# Shaping a minibinder against an Arcanobacterium FHA domain protein

Our target is an FHA domain-containing protein from Arcanobacterium: MDNEFNTRDQWQDPTATSRFSAISQHPDAPLASRGLDAEDIATINALPESSAILIALNGPNIGARFLLNADNVLVGRHIKADIFLDDVTVSRKHAIFARTPEGFVVRDQNSLNGTYVNMKQVDEAALCDGDEVRIGKYQLTFYSSPKAAQ

Our starting design is a 70-residue minibinder: QEDIVEEIKKILKDPKKRELFLEYGKKFGFYGMKDKDLIKAVKDKDSSLYKALKKNLKVFKEEVEEELNQ

Predicted complex (target, then binder):
């Protein structure tokens, strides 16, 4: 009874939990995810209608928050980019976050190092809350306004 | 390094300059950031925020002065 540790049945799926955590750790989770603090949540809940935010929950700029409040938001290493990530791993015009009626899409702009959503390189991808977008060495997690339907 | 931190502290103390500087925060990643965390980030010369502001703070200050003089 004791030592059978039917925990072995649970241990037979360690890779499954790793895979499961890559996209969503809680399939029904609302805005709360690991790494968000109370100020992050308050900022997300205060987002204007039809806007979104990128939050650095990991990587070299932990705590950074970038507002997505325009139809096209350019990310790049050039100061004229709307989001300025000044590192050699980021192309001058790296990616665009585009606002559509259904939400935001990220589009790679033929960058040198590529754009990744949840560790998968993309040419473009629709974004959902909690998606991690990697641009160079930066990891930015996407959250839409709770009012995004309108 | 000490001069950029002091310059940002001066900006944050002036309500009009603070408002204009926080508007540019959308570009540099300090949207919604507390002042203490912003100051901490700019003290780290290896941080992305420090590097971005060091290159661009002069242009920002010139734009603020132009806006305030209108």
């Amino acid at each position: 009874m004791d030592n059978e540790f039917n925990t072995r049945d649970q241990w037979q799926d360690p890779t499954a939990t790793s895979r499961f955590s890559a996209i969503s750790q809680h399939p029904d989770a609302p805005l709360a995810s690991r790494g968000l603090d109370a100020e992050d949540i308050a900022t997300i809940n205060a987002l204007p209608e039809s806007s979104a935010i990128l939050i650095a929950l990991n990587g070299p700029n932990i705590g950074a928050r970038f507002l997505l409040n325009a139809d096209n938001v350019l990310v790049g290493r050039h100061i004229k980019a709307d989001i300025f990530l000044d590192d050699v791993t980021v192309s001058r015009k790296h990616a665009i976050f585009a606002r559509t009626p259904e939400g935001f899409v990220v589009r790679d702009q033929n960058s040198l190092n590529g754009t990744y959503v949840n560790m998968k390189q993309v040419d473009e991808a629709a974004l959902c809350d909690g998606d991690e977008v990697r641009i160079g060495k930066y990891q930015l997690t996407f959250y839409s306004s709770p009012k995004a339907a309108q | 390094q000490e001069d950029i931190v002091e310059e940002i502290k001066k900006i944050l103390k002036d309500p009009k300059k603070r408002e204009l500087f926080l508007e540019y925060g959308k570009k540099f990643g300090f949207y919604g950031m507390k002042d203490k965390d912003l100051i901490k980030a700019v003290k780290d010369k290896d941080s992305s925020l420090y590097k971005a502001l060091k290159k661009n703070l002069k242009v920002f200050k010139e734009e603020v002065e132009e806006e305030l003089n209108q």

Let's begin with the site. The binder's Gly29 and Tyr31, in the loop after helix 2, form backbone hydrogen bonds with Arg65 on a target strand. The Tyr31 side chain lies against the target's Thr43, Ile53, Arg65 and Leu67. Nearby, binder Lys27 and Phe28 meet the target around Ile79 and Phe84, while binder Lys34 and Lys55 form salt bridges with target Glu39 and Asp86, respectively.

Every structure here is a computed model, and every binding outcome a prediction. Each round mutates the best design so far, which we call the parent.

## The loop along the target strand

In round one, we change methionine 33 to tyrosine, serine 47 to histidine and lysine 55 to arginine. Once these mutations are in, the binder is predicted to bind more tightly, and this becomes the parent.

Met33 only grazes the target's Arg65, whereas Tyr33 rests against it and hydrogen-bonds to the backbone of target Gly63. His47 makes no lasting contact, Arg55 keeps the salt bridge, and binder Lys26 eases off target Leu67. The tyrosine is a tempting explanation, but this round cannot separate the three mutations.

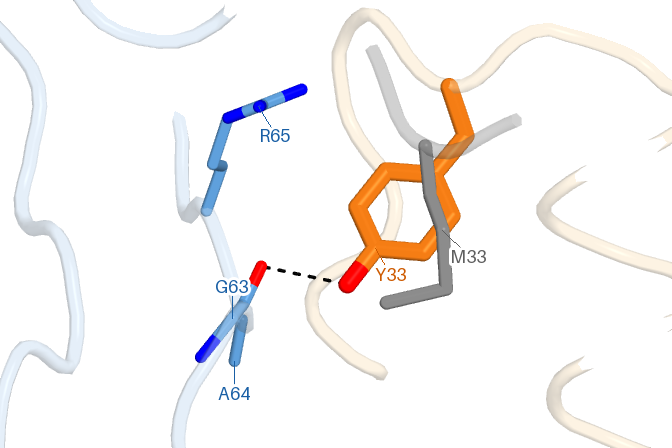
Methionine 33 to tyrosine, with the old side chain gray, the new one orange, and target Gly63, Ala64 and Arg65 blue. The close-ups each come from a single predicted structure, whose polar contacts are dashed; the discussion ignores those that don't recur across predictions.

Round two takes glycine 29 to aspartate and arginine 55 to asparagine. Given these, the binder is expected to bind far worse. No reliable bound arrangement emerges, so we reason from the parent. Aspartate may crowd the backbone pairing with target Arg65, and neutral asparagine cannot form a salt bridge with target Asp86.

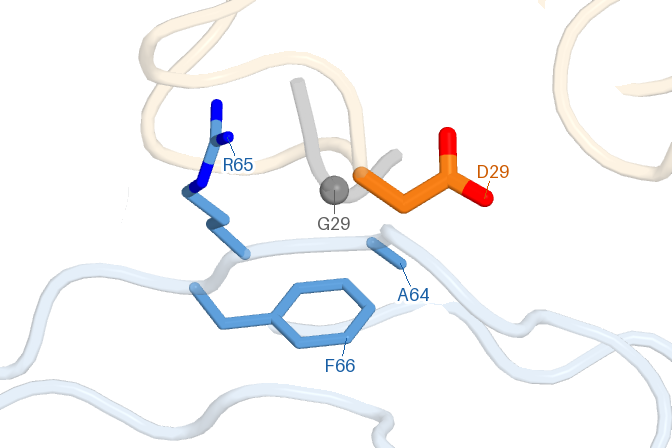
Glycine 29 to aspartate, beside target Ala64, Arg65 and Phe66.

Round three combines lysine 27 to tryptophan, glycine 32 to tyrosine and tyrosine 33 to serine. When these are applied, binding should weaken sharply, and the binder's placement becomes uncertain. Serine is probably too short to replace Tyr33 against target Gly63 and Arg65. Large rings also arrive at two other interface positions, so there are several possible causes.

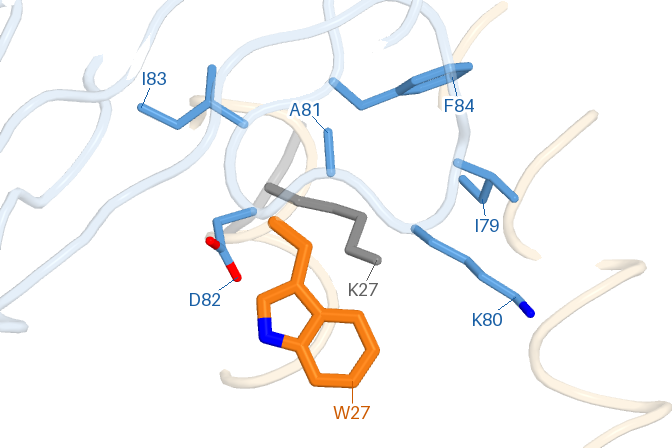
Lysine 27 to tryptophan, with the variant laid onto the parent's pose near target Ile79 through Phe84.

Round four changes only tyrosine 33 to alanine. With this variant, predicted binding is far looser, and no dependable complex appears. A methyl group offers neither a broad face for target Arg65 nor a hydroxyl for target Gly63, which suggests that the parent relies heavily on this loop side chain.

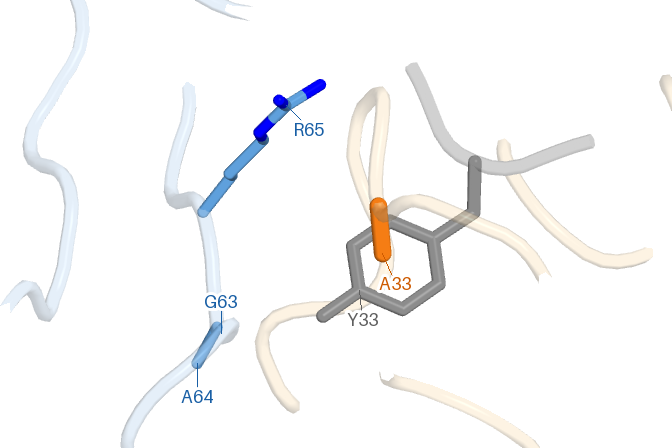
Tyrosine 33 to alanine, beside target Gly63, Ala64 and Arg65.

## Helix 2 and the adjoining loop

Round five brings lysine 27 to glutamate, phenylalanine 30 to leucine and tyrosine 31 to arginine. This binder is predicted to bind much worse, and it cannot be placed with confidence. Going by the parent, Glu27 would bring negative charge near target Asp82, while Arg31 would put positive charge on a largely hydrophobic patch beside target Arg65. Phe30 only brushes that arginine, though it might help shape the loop.

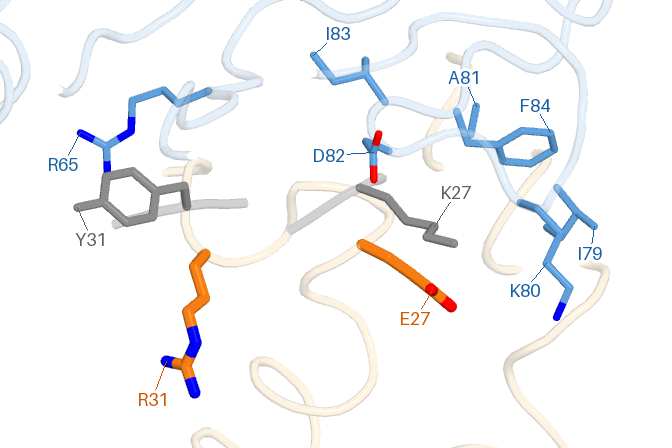
Lysine 27 to glutamate and tyrosine 31 to arginine, with target Arg65 and Ile79 through Phe84.

In round six, we take phenylalanine 28 to valine, tyrosine 33 to phenylalanine and asparagine 56 to arginine. With these applied, the hold on the target should weaken.

Phe28 covers target Ile79 and Phe84, but the smaller valine merely skims target Phe66. Phe33 keeps ring contact without the hydrogen bond, and binder Lys27 loses its bond to the target's Ile79 backbone. New contacts from binder Arg56, Lys26 and Lys27 to target Phe84, Leu67 and Asp82, respectively, apparently fail to compensate.

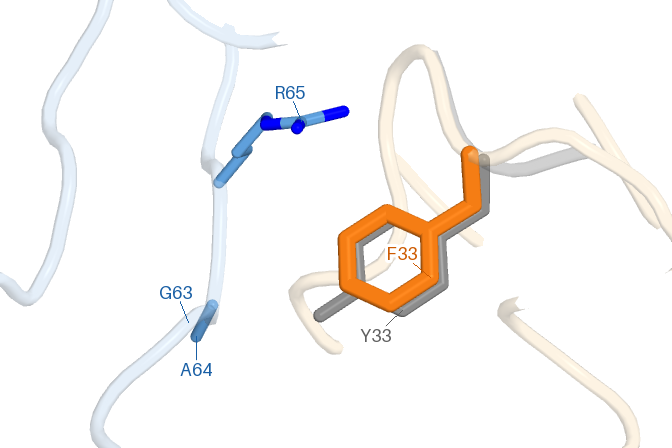
Tyrosine 33 to phenylalanine, beside target Gly63, Ala64 and Arg65.

Round seven is a single mutation, glycine 32 to tryptophan. Once it is made, the binder is expected to bind far more loosely, with no convincing docked position. In the parent, Gly32 has only faint contact with target Thr43 and Arg65, so lost contacts explain little. Perhaps the loop needs a backbone shape that glycine adopts easily.

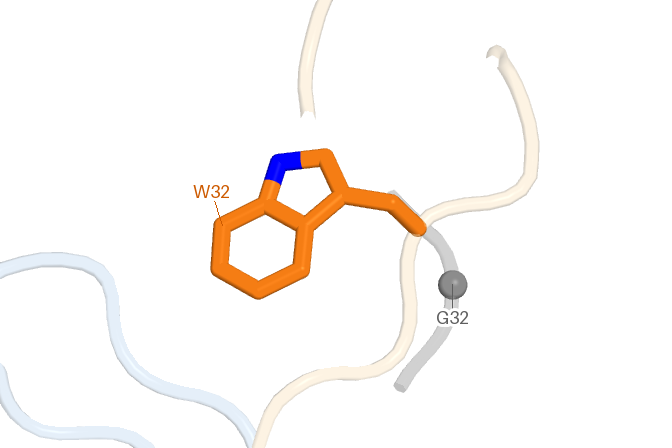
Glycine 32 to tryptophan, with the variant laid onto the parent's pose and no target residue close enough to draw.

Round eight changes proline 15 to glutamate, tyrosine 33 to methionine and arginine 55 to lysine. Given this set, the binder is predicted to bind worse.

Position 15 has no stable target contact either way, and Lys55 preserves the salt bridge. Met33, however, scarcely reaches target Gly63, and binder Tyr31 loses both its contact with target Thr43 and its backbone bond to Arg65. That looser loop seems to outweigh gains by binder Lys34 at target Glu39, and by binder His47 at target Asn61 and Ile62.

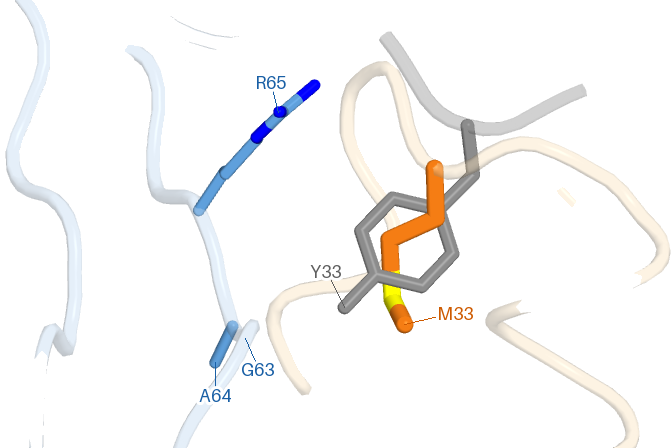
Tyrosine 33 to methionine, beside target Gly63, Ala64 and Arg65.

Round nine takes tyrosine 31 to glutamate. When we apply it, binding should weaken greatly. Glutamate retains the backbone bond and still lies against target Arg65 and Leu67, but gives up Thr43 and Ile53. Binder Tyr33 also comes away from Arg65. So backbone pairing alone appears insufficient: this patch seems to suit a broad ring much better than a carboxylate, which is costly to take out of water.

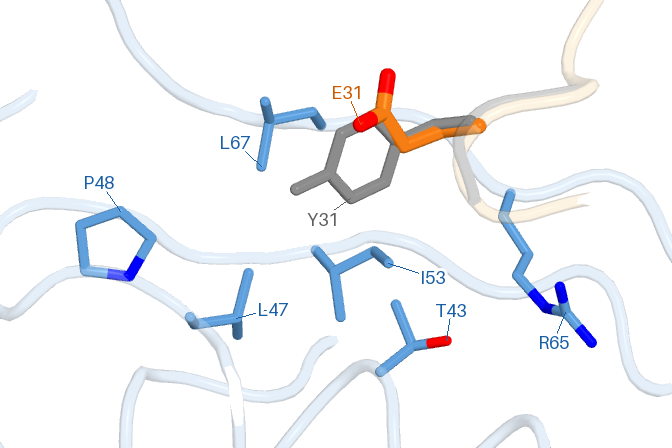
Tyrosine 31 to glutamate, among target Thr43, Leu47, Pro48, Ile53, Arg65 and Leu67.

Round ten pairs lysine 26 to glycine with tyrosine 33 to leucine. With both in place, modeled binding is looser. Leucine cannot supply tyrosine's hydrogen bond and only grazes target Gly63 and Arg65. Lys26 has little contact to lose, although glycine may destabilize helix 2. Binder Tyr31 now reaches target Leu47, and binder His47 bonds to the target's Ile62 backbone, evidently without making up the difference.

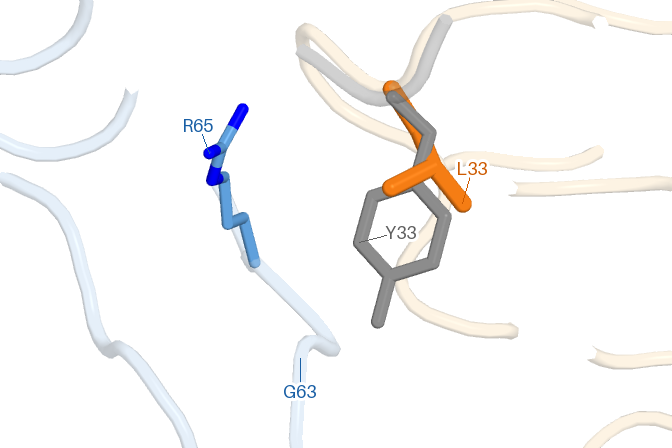
Tyrosine 33 to leucine, with the parent laid onto the new pose near target Gly63 and Arg65.

Round eleven gives the binder lysine 27 to phenylalanine and asparagine 56 to glutamine. It is predicted to bind far worse, and its position on the target is unresolved. The parent's Lys27 hydrogen-bonds to the backbones of target Ile79 and Phe84, whereas Asn56, on helix 4, hardly meets those residues. Losing lysine's flexible chain and amino group is a plausible cause, though we have not isolated it.

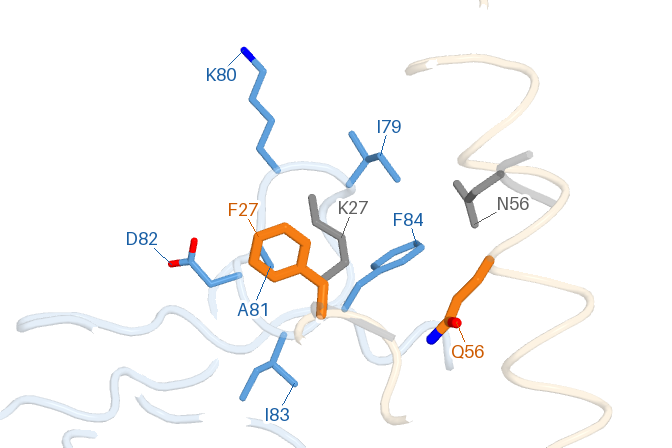
Lysine 27 to phenylalanine and asparagine 56 to glutamine, near target Ile79 through Phe84.

Round twelve changes lysine 26 to tryptophan and phenylalanine 28 to tryptophan. With these applied, the interaction should weaken. Trp26 settles against target Leu67, but Trp28 leaves target Ile79 and Phe84 and only brushes Phe66. Binder Lys27 gains target Asp82 while losing its Ile79 hydrogen bond and its packing against Phe84. Both a smaller and a larger residue at position 28 lose the same contacts, hinting that shape matters there.

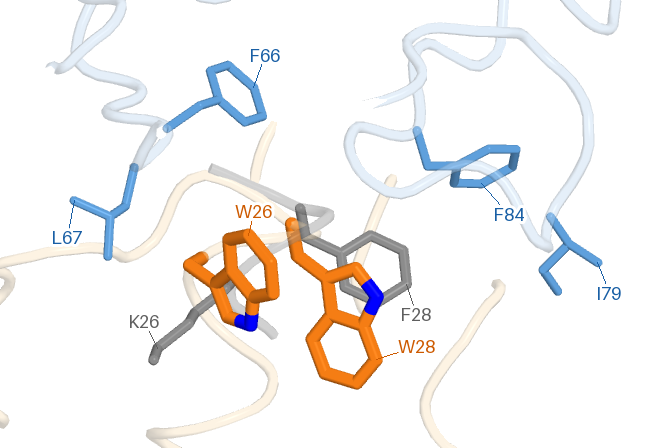
Lysine 26 to tryptophan and phenylalanine 28 to tryptophan, with target Phe66, Leu67, Ile79 and Phe84.

## The two loops facing target Asn61 to Arg65

Round thirteen combines glycine 29 to phenylalanine, tyrosine 31 to leucine and serine 48 to histidine. Once these are introduced, predicted binding is much looser, with no trustworthy complex to inspect. Phe29 could obstruct backbone pairing with target Arg65, Leu31 offers less surface than tyrosine, and His48 adds bulk where serine meets target Asn61. Any of these might contribute.

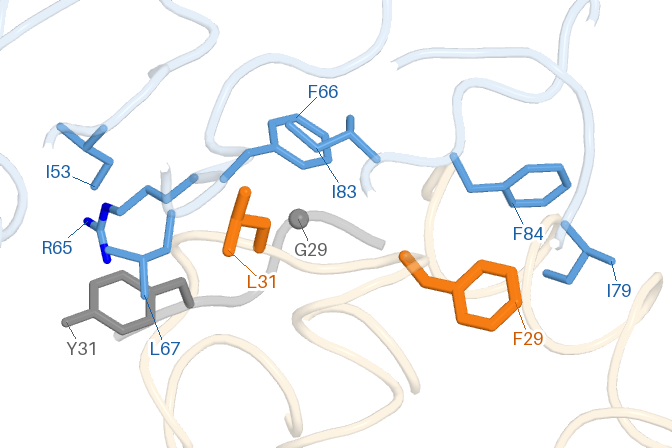
Tyrosine 31 to leucine and glycine 29 to phenylalanine, laid onto the parent's pose near target residues including Ile53, Arg65, Leu67 and Phe84.

Round fourteen makes tyrosine 33 to phenylalanine on its own. Given this mutation, the binder is expected to bind worse. The ring still sits against target Gly63 and Arg65, and binder Lys34 gains contact with target Glu39, but the hydrogen bond to Gly63 disappears. Since alanine here fares far worse, we can infer that ring and hydroxyl each contribute.

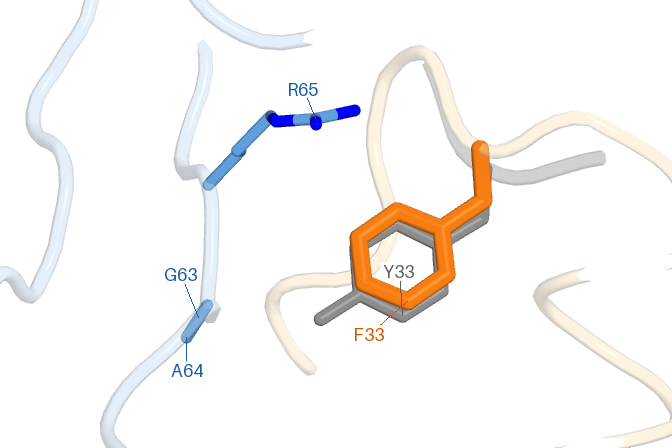
Tyrosine 33 to phenylalanine, with target Gly63, Ala64 and Arg65.

Round fifteen takes serine 48 to proline. When this is applied, binding should strengthen, and the variant becomes the parent. Like serine, proline rests against target Asn61. The gains lie elsewhere: binder Leu49 meets target Ala64, and binder Arg55 leans on target Phe84. Proline restricts the backbone, so it may hold this loop in a shape that presents those residues well.

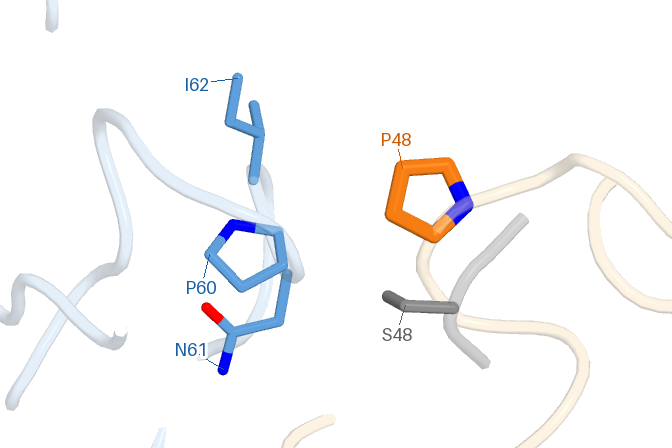
Serine 48 to proline, with the previous parent laid onto the new pose near target Pro60, Asn61 and Ile62.

## The rim and the center

Round sixteen changes aspartate 37 to glutamate and lysine 51 to arginine. With both made, the binder is predicted to bind more tightly, and we carry them forward.

Both mutations preserve charge. The longer Glu37, on helix 3, just reaches target Glu39 and Arg65, where aspartate makes no lasting contact. Position 51, on helix 4, has no steady partner before or after. Binder Leu49 gains target Asn61, while binder Gly32 loses a backbone hydrogen bond to target Arg65. These contacts do not readily explain the improvement.

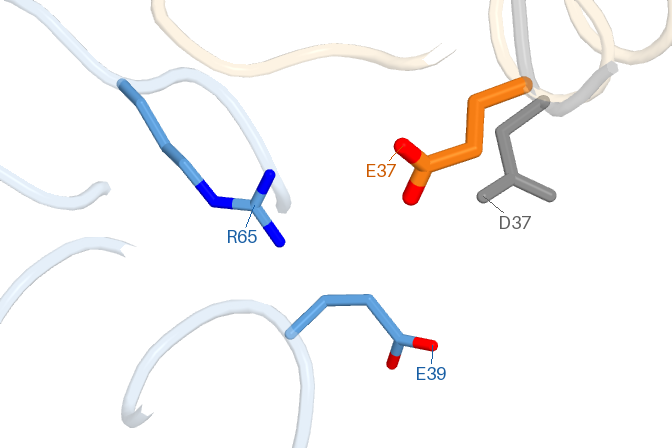
Aspartate 37 to glutamate, near target Glu39 and Arg65.

Round seventeen gives the binder phenylalanine 28 to tyrosine and phenylalanine 30 to arginine. It is expected to bind far worse, and no credible placement emerges. Tyr28 would bring a polar hydroxyl toward the target's hydrophobic Ile79 and Phe84, and Arg30 could repel target Arg65. We cannot tell which matters more.

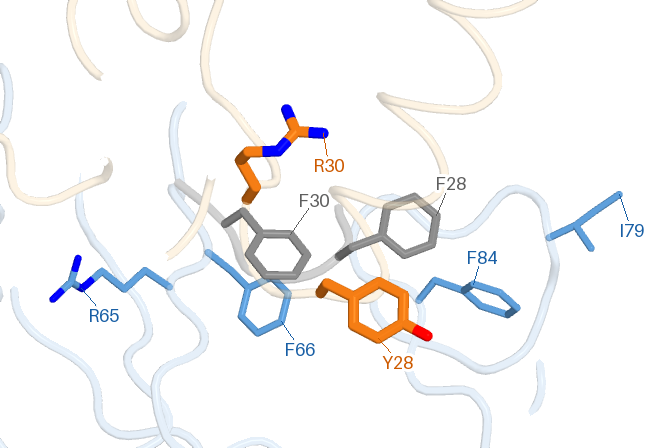
Phenylalanine 28 to tyrosine and phenylalanine 30 to arginine, with target Arg65, Phe66, Ile79 and Phe84.

## The whole interface

Our best design comes from round sixteen: QEDIVEEIKKILKDPKKRELFLEYGKKFGFYGYKDKELIKAVKDKDHPLYRALKRNLKVFKEEVEEELNQ

It carries Tyr33, Glu37, His47, Pro48, Arg51 and Arg55. Its interface is modeled with confidence, and it is predicted to bind far better than the starting design.

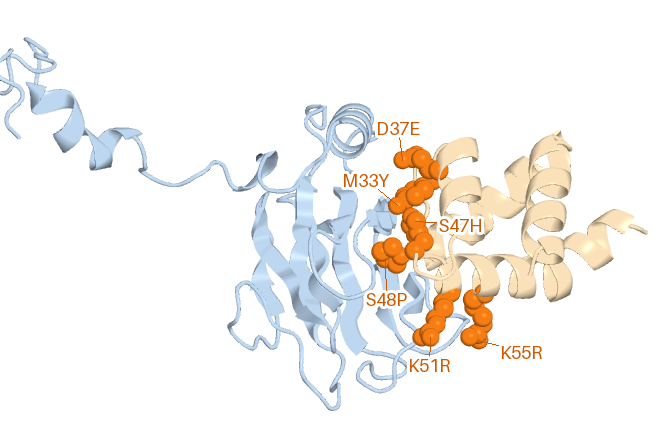
The final complex, with the target pale blue, the binder pale orange, and side chains that differ from the start as orange spheres.

So what does this target want? The predictions favor a binder loop that pairs with the backbone of target Arg65 and presents two tyrosines. Tyr31 covers the patch around target Ile53 and Leu67, while Tyr33 offers its ring to Arg65 and its hydroxyl to Gly63. They also favor glycine at binder position 32 and proline at 48, with Leu49 alongside against target Asn61 and Ala64.

On less direct evidence, from combined mutations, they favor keeping the binder's tiny Gly29, hydrogen-bonding Lys27 and hydrophobic Phe28, plus a positive charge at 55 facing target Asp86. They argue against removing the ring or hydroxyl at 33, placing charge at 31, adding bulk at 29 or 32, and altering the fit of Phe28 against target Ile79 and Phe84.